# Mutating a helical minibinder against a YbjN domain protein

The target is a YbjN domain-containing protein from Myxococcia, possibly a single domain of it.

Target sequence: MSAREKFDRVYAEVCGARQWLAGADEVEIKLESGRRQRVQLLFFEYDGRAMVRFHTVIGSTERIRPTRLHFALEMNYQLPHGCLAVKNDELVMVDTLILEDADPGEIEAILDYLAVTADHYEATMFGPDAH

Starting design, a 63-residue minibinder: SKEELKKLIAELNKQAKKSPEKALKIYERIAEESGDASEKEVLEDHVVKLKLQVGLNKINGLN

Predicted structure:
Amino acid sequence: MSAREKFDRVYAEVCGARQWLAGADEVEIKLESGRRQRVQLLFFEYDGRAMVRFHTVIGSTERIRPTRLHFALEMNYQLPHGCLAVKNDELVMVDTLILEDADPGEIEAILDYLAVTADHYEATMFGPDAH
Amino acid sequence: SKEELKKLIAELNKQAKKSPEKALKIYERIAEESGDASEKEVLEDHVVKLKLQVGLNKINGLN
Repeated sequence: MSAREKFDRVYAEVCGARQWLAGADEVEIKLESGRRQRVQLLFFEYDGRAMVRFHTVIGSTERIRPTRLHFALEMNYQLPHGCLAVKNDELVMVDTLILEDADPGEIEAILDYLAVTADHYEATMFGPDAH
Repeated sequence: SKEELKKLIAELNKQAKKSPEKALKIYERIAEESGDASEKEVLEDHVVKLKLQVGLNKINGLN
């Protein structure tokens, strides 16, 4: 069984147990608020190892004041999972795993944290009024 | 004035490291009373920073 096939089985089990709507390249995570956060999966190879990058979009950087992007970078240091990044004029959260080393608890924790944290950043930076 | 507002923001930022939730409430009161557009912009950036920190603390399981 390839590293990808083993990962796909574990990923499907995690998503099924959490009742997350999962496809091959994305999963929709339901938050306590009732909002949903989409996390995308990108598979690639690095240094001979099969990798997966989880990534989720917060919003367009064109709508974010530069000072607030600086705040987001300052808060990267406090994240136990993943980081904030800018890709193609979007603020995103990303985390990357080696497929053969990933376990169910790690996959679940990362997906949950990315979704909850990205939703928080989105609501705070782009919401009408958080008060 | 802008100078007085900046001094107040600096003092509240010192307190924000101790209790971001309390500092946020103070900033919101000041923002409601500010009439100057440039003062409002600076206050709004600080409010966003504090909201990000308060929420992140809750997500990470910190006070």

All structures and outcomes here are computed predictions, and none has been checked by experiment.

The binder meets the target through helix 3. At one end, its E41 and D45 form salt bridges with target R65, and D45 also pairs with R68, which binder V48 rests against. In the middle, binder K49 lies across target F71 and pairs with E74, while binder L52 nestles among target M75, Y121 and T124. Farther along, binder Q53, L56, I59 and N60 cover a patch formed by target Q78, L79, Y113, V116 and H120.

## 1. E41->Q and H46->Y

With E41->Q and H46->Y in place, predicted binding is stronger than for the starting design. On helix 3, Q41 gives up the salt bridge to target R65 but still leans on it. Y46 reaches target F71, where H46 had no lasting contact, and binder D45 leaves that ring. The new aromatic contact may outweigh the lost charge pair, but neither mutation is tested alone here. This variant becomes the working design.

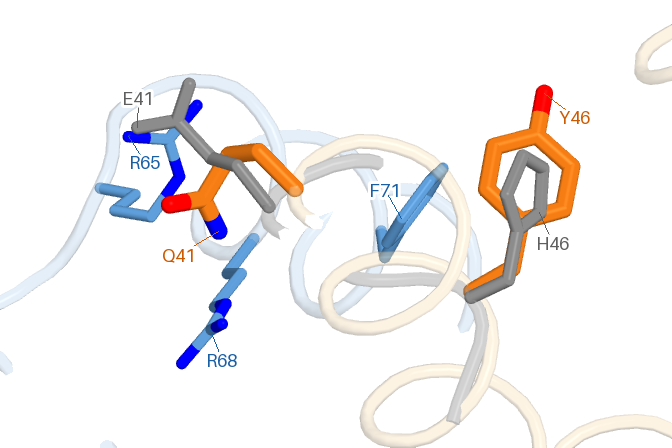
E41->Q and H46->Y near target R65, R68 and F71, with old side chains in gray, new ones in orange and target residues in blue. These views use one predicted model apiece and draw its polar contacts as dashes; the text goes by what most predictions agree on, which may be fewer bonds.

## 2. K17->E

With K17->E, predicted binding improves. This helix 1 position has no persistent contact with the target as either residue, so the contacts do not explain the gain. Reversing the charge might help through longer-range electrostatics or the binder's own fold. The working design takes on E17.

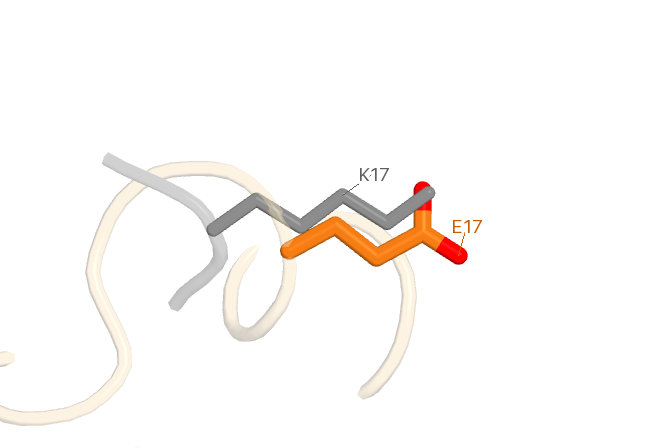
K17->E, with no target residue near enough to draw.

## 3. I30->L, L50->M and K51->E

When I30->L, L50->M and K51->E are introduced, the modelled complex is tighter. Positions 30, in helix 2, and 50, in helix 3, stay off the interface. K51 only grazes target H120, T124 and D129, whereas E51 settles against T124 and hydrogen-bonds to H131. Binder V47 also gains contact with H131. A carboxylate is a plausible partner for that histidine, though the gain belongs to the set as a whole. All three are carried forward.

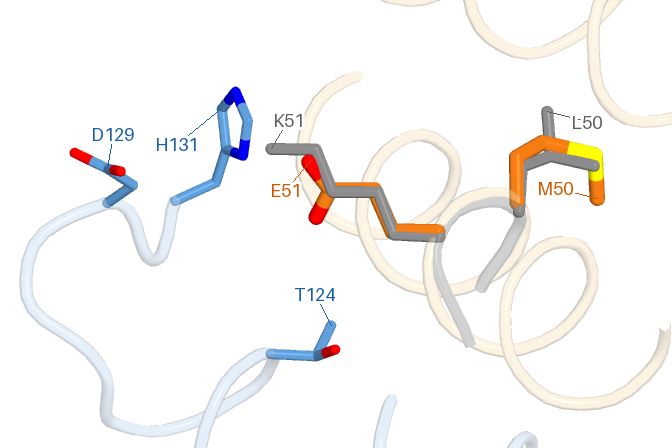
K51->E and L50->M beside target T124, D129 and H131.

## 4. Y27->F

Against the working design, Y27->F likely ties on predicted binding. Neither ring engages the target from this helix 2 position, and the hydroxyl appears dispensable. Y27 stays.

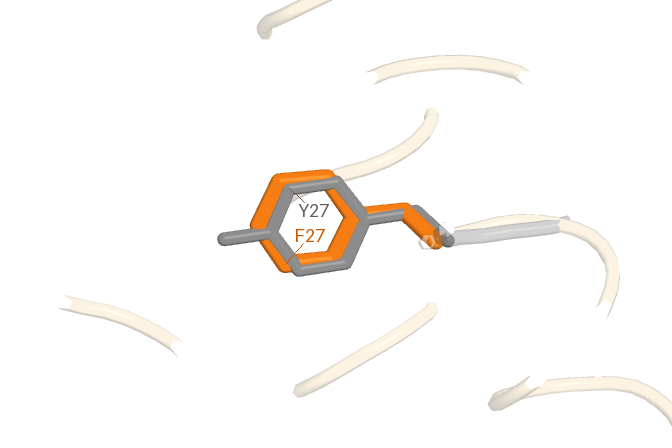
Y27->F, with no target residue in drawing range.

## 5. Y46->H

With Y46->H in place, computed binding is about the same as for the working design. The histidine now touches target F71 as the tyrosine does, although it did not in the starting design. Either ring seems adequate in this background, which cautions against crediting tyrosine alone for variant 1. Y46 is retained.

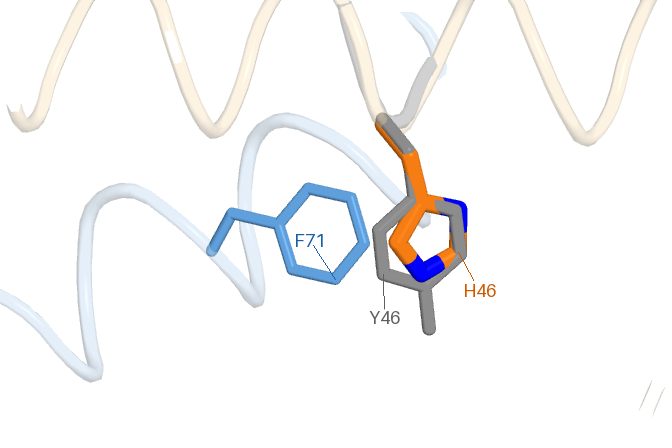
Y46->H next to target F71.

## 6. Q41->E, M50->E and E51->K

With Q41->E, M50->E and E51->K, predicted binding holds steady. E41 restores the salt bridge to target R65, and position 50 remains out of contact. K51 keeps target T124 but trades the H131 hydrogen bond for a salt bridge to D129. Meanwhile, binder K49 loses its pairing with target E74. These polar gains and losses may cancel, and the working design is unchanged.

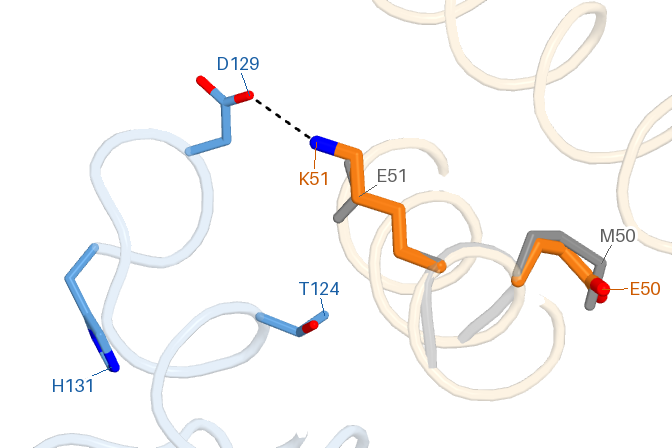
E51->K and M50->E with target T124, D129 and H131.

## 7. K7->A and N13->D

When K7->A and N13->D are introduced, the predicted strength of the complex is essentially no different. Both helix 1 positions lie outside the interface before and after. The pair makes the binder more negative, so net charge alone seems a poor explanation for variant 2. Neither is kept.

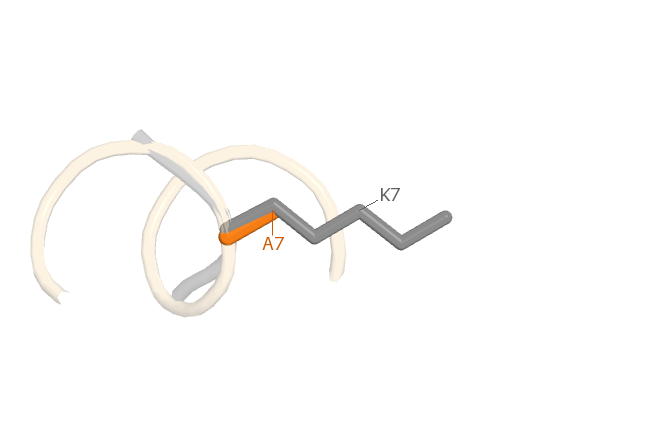
K7->A, with no target residue close enough to show.

## 8. Y46->A and V47->Y

Against the working design, Y46->A with V47->Y likely loses on predicted binding, and by a wide margin. Beforehand, Y46 touches target F71 and V47 touches target H131. The variant cannot be placed reliably on the target, so its contacts are unknown. Removing the ring at 46, crowding position 47, or both could be responsible. The pair is dropped.

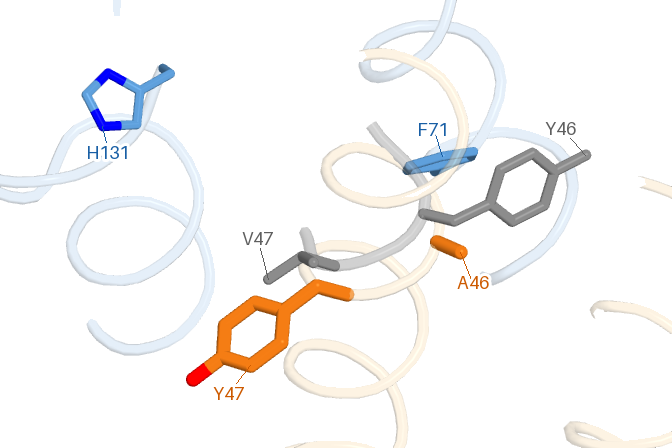
V47->Y and Y46->A with target F71 and H131.

## 9. K49->Q and I59->L

With K49->Q and I59->L in place, binding is predicted to be far weaker than for the working design. Neutral Q49 still lies on target F71 but cannot form the salt bridge to E74. L59 holds target V116 and H120 but loses Y113, perhaps because leucine branches at a different point.

The losses spread along helix 3: D45 no longer rests against target R68, L52 leaves target M75, and N60 loses its hydrogen bond to the backbone of target Q78. Either mutation could be unseating the helix, and neither is adopted.

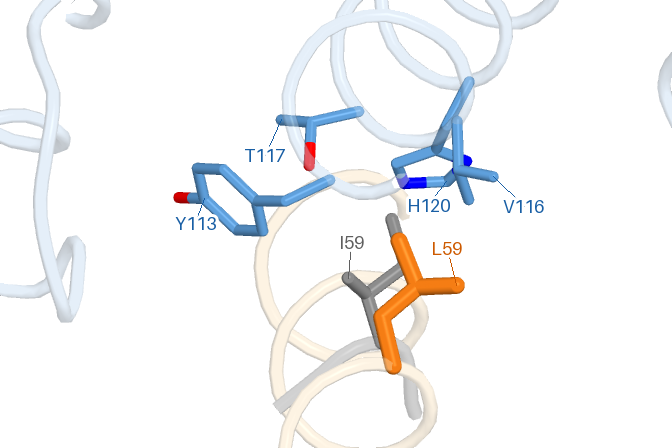
I59->L among target Y113, V116, T117 and H120.

## 10. E44->L, L52->F and L56->V

With E44->L, L52->F and L56->V, predicted binding weakens sharply. On helix 3, E44 only brushes target R68, while L44 contacts H131. The bulkier F52 keeps target Y121 and T124 and reaches M125, but loses M75 and the backbone hydrogen bond to H120. The shorter V56 keeps target L79 and lets go of Q78.

Binder E51 gains a backbone hydrogen bond to target H120, and N60 meets target P80. However, binder Q53 and N60 lose their hydrogen bonds to target Q78, with Q53 now simply resting on it, and I59 leaves target Y113. The leucines may fit this surface better than larger or smaller substitutes, though the three effects cannot be separated. The working design stands.

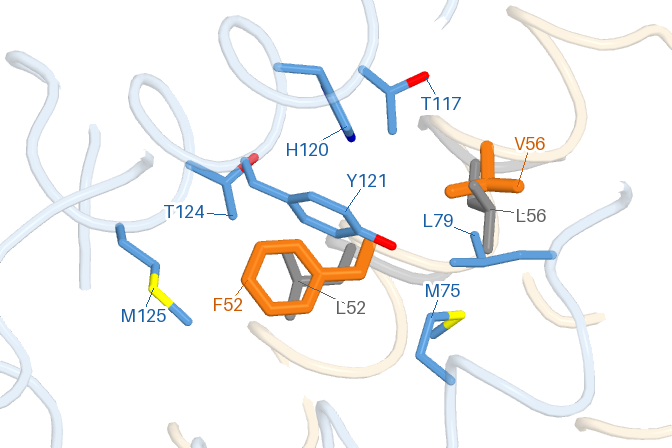
L52->F and L56->V with target M75, L79, T117, H120, Y121, T124 and M125.

## 11. K49->Y and E51->K

When K49->Y and E51->K are introduced, the modelled complex is much weaker. Y49 spreads over target F71, E74 and M75, replacing the salt bridge to E74 with a hydrogen bond. K51 loses the hydrogen bond to target H131 and only skims H120, T124 and D129. Binder E44 replaces V47 against H131. Broader contact at 49 apparently fails to make up for the lost polar interactions. Both mutations are set aside.

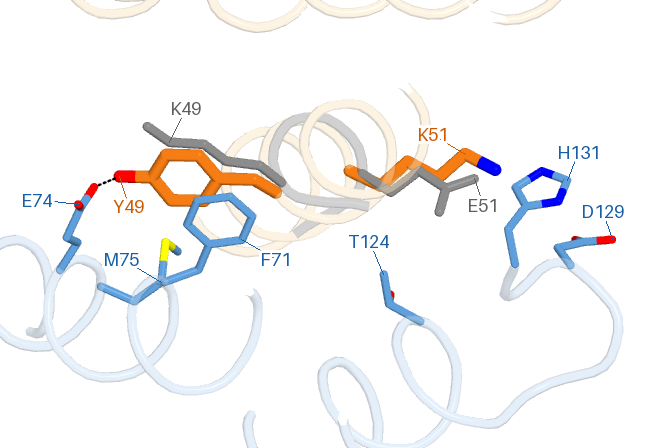
K49->Y and E51->K with target F71, E74, M75, T124, D129 and H131.

## 12. K6->E

Against the working design, K6->E likely ties on computed binding. Neither residue holds a contact with the target, and this helix 1 charge reversal does not repeat the benefit seen at position 17. K6 stays.

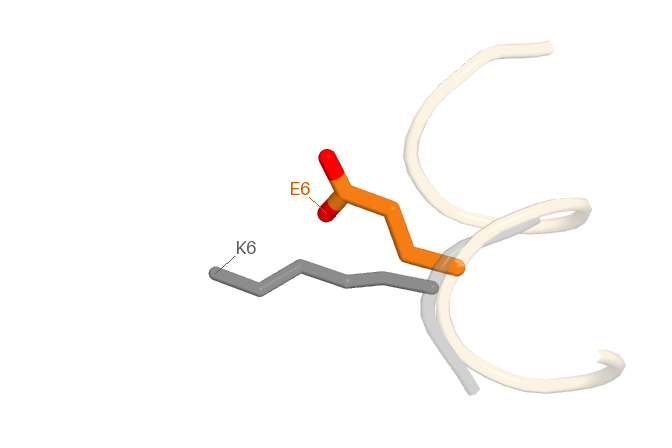
K6->E, with no target residue near enough to appear.

## 13. P20->A

With P20->A in place, predicted binding is weaker than for the working design. This helix 2 position is off the interface either way, and a new contact between binder V48 and target H131 does not explain the decline. Proline's rigid backbone may help set the arrangement of the helices. P20 is retained.

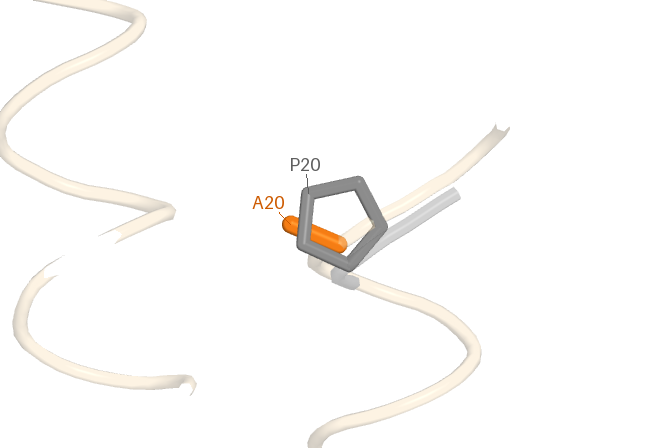
P20->A, with no target residue close enough to draw.

## 14. Q41->E and E44->P

With Q41->E and E44->P, predicted binding weakens greatly. In the working design, Q41 leans on target R65 and E44 grazes R68, but the variant has no dependable placement to compare. Since E41 is tolerated in variant 6, proline is the likelier cause: it lacks a backbone amide hydrogen and could disrupt helix 3. Neither mutation is kept.

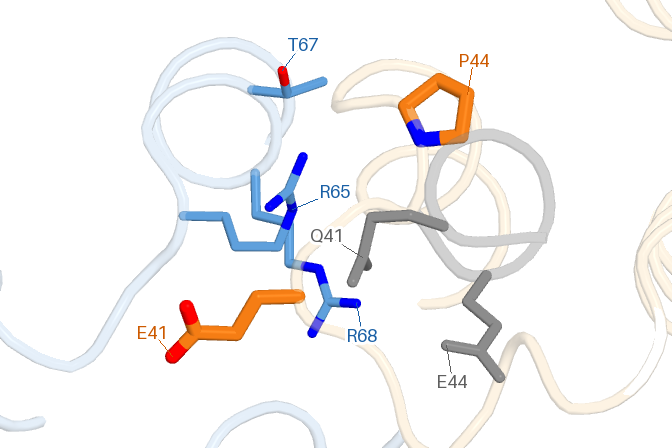
Q41->E and E44->P laid onto the working design's pose, near target R65, T67 and R68.

## 15. Y46->H and K49->Y

When Y46->H and K49->Y are introduced, the complex is predicted to be far weaker. H46 maintains contact with target F71. Y49 again covers target F71, E74 and M75, with a hydrogen bond replacing the salt bridge. Down the helix, the backbone hydrogen bond of L52 moves from target H120 to Y121, and I59 gains target T117. Binder Q53 and N60 lose their hydrogen bonds to target Q78, though Q53 still touches it. Because Y46->H alone is neutral, Y49 is the probable cause. The pair is discarded.

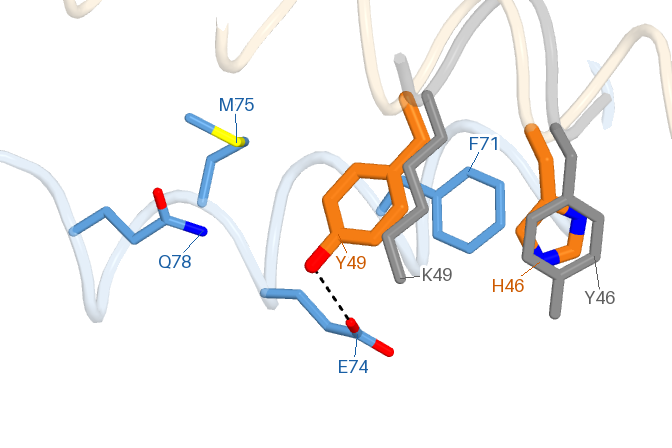
K49->Y and Y46->H near target F71, E74, M75 and Q78.

## 16. Q41->E and K49->Y

Against the working design, Q41->E with K49->Y likely loses on predicted binding. E41 regains the salt bridge to target R65, while Y49 lies on target F71 and M75 and hydrogen-bonds to E74. Binder D45 no longer rests against target R68, nor L56 against Q78. The decline is smaller than in the other Y49 variants, but again suggests that a hydrogen bond to E74 is a poor substitute for lysine's charge. Neither mutation is carried forward.

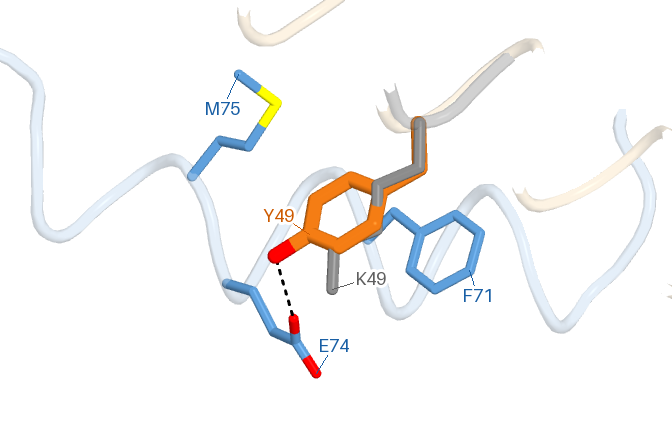
K49->Y beside target F71, E74 and M75.

## The final design

The best design is variant 3, which carries E41->Q, H46->Y, K17->E, I30->L, L50->M and K51->E. It is predicted to bind far better than the starting design, and its interface is modelled with confidence.

Final sequence: SKEELKKLIAELNKQAEKSPEKALKIYERLAEESGDASEKQVLEDYVVKMELQVGLNKINGLN

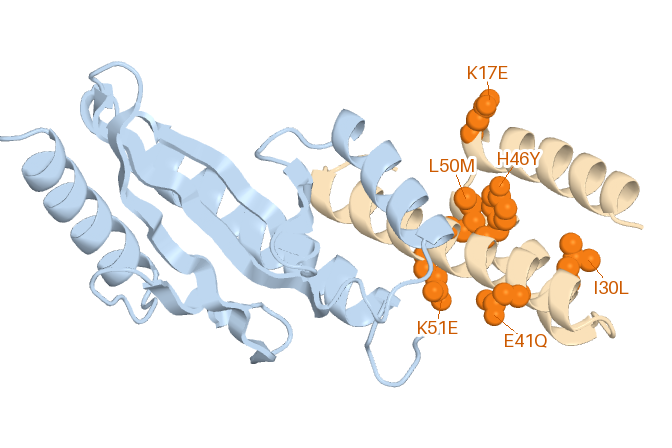
The whole final complex, with the target in pale blue, the binder in pale orange and side chains that differ from the start as orange spheres.

## What this target wants from a binder

The predictions favor an unbroken helix 3 with lysine at 49, where it can lie across target F71 and pair with E74. They favor aliphatic side chains beyond it: L52 against target M75, Y121 and T124, L56 against Q78 and L79, and I59 against Y113, V116 and H120. Support for these choices comes from combined mutations. Binder D45 supplies an acid for target R65 and R68, and Q53 and N60 supply amides for target Q78, though none of the three is varied.

Binder position 46 accepts tyrosine or histidine against target F71, and 41 appears to accept glutamine or glutamate. V47 and E51 suit target H131, although lysine at 51 is tolerated in a variant where it reaches target D129. Away from the interface, the predictions favor binder E17 and P20.

They disfavor every variant that replaces K49, even when the new side chain touches more of the target. They also argue against proline at 44, alanine at 46 together with a bulky 47, and resizing the leucines at 52 and 56.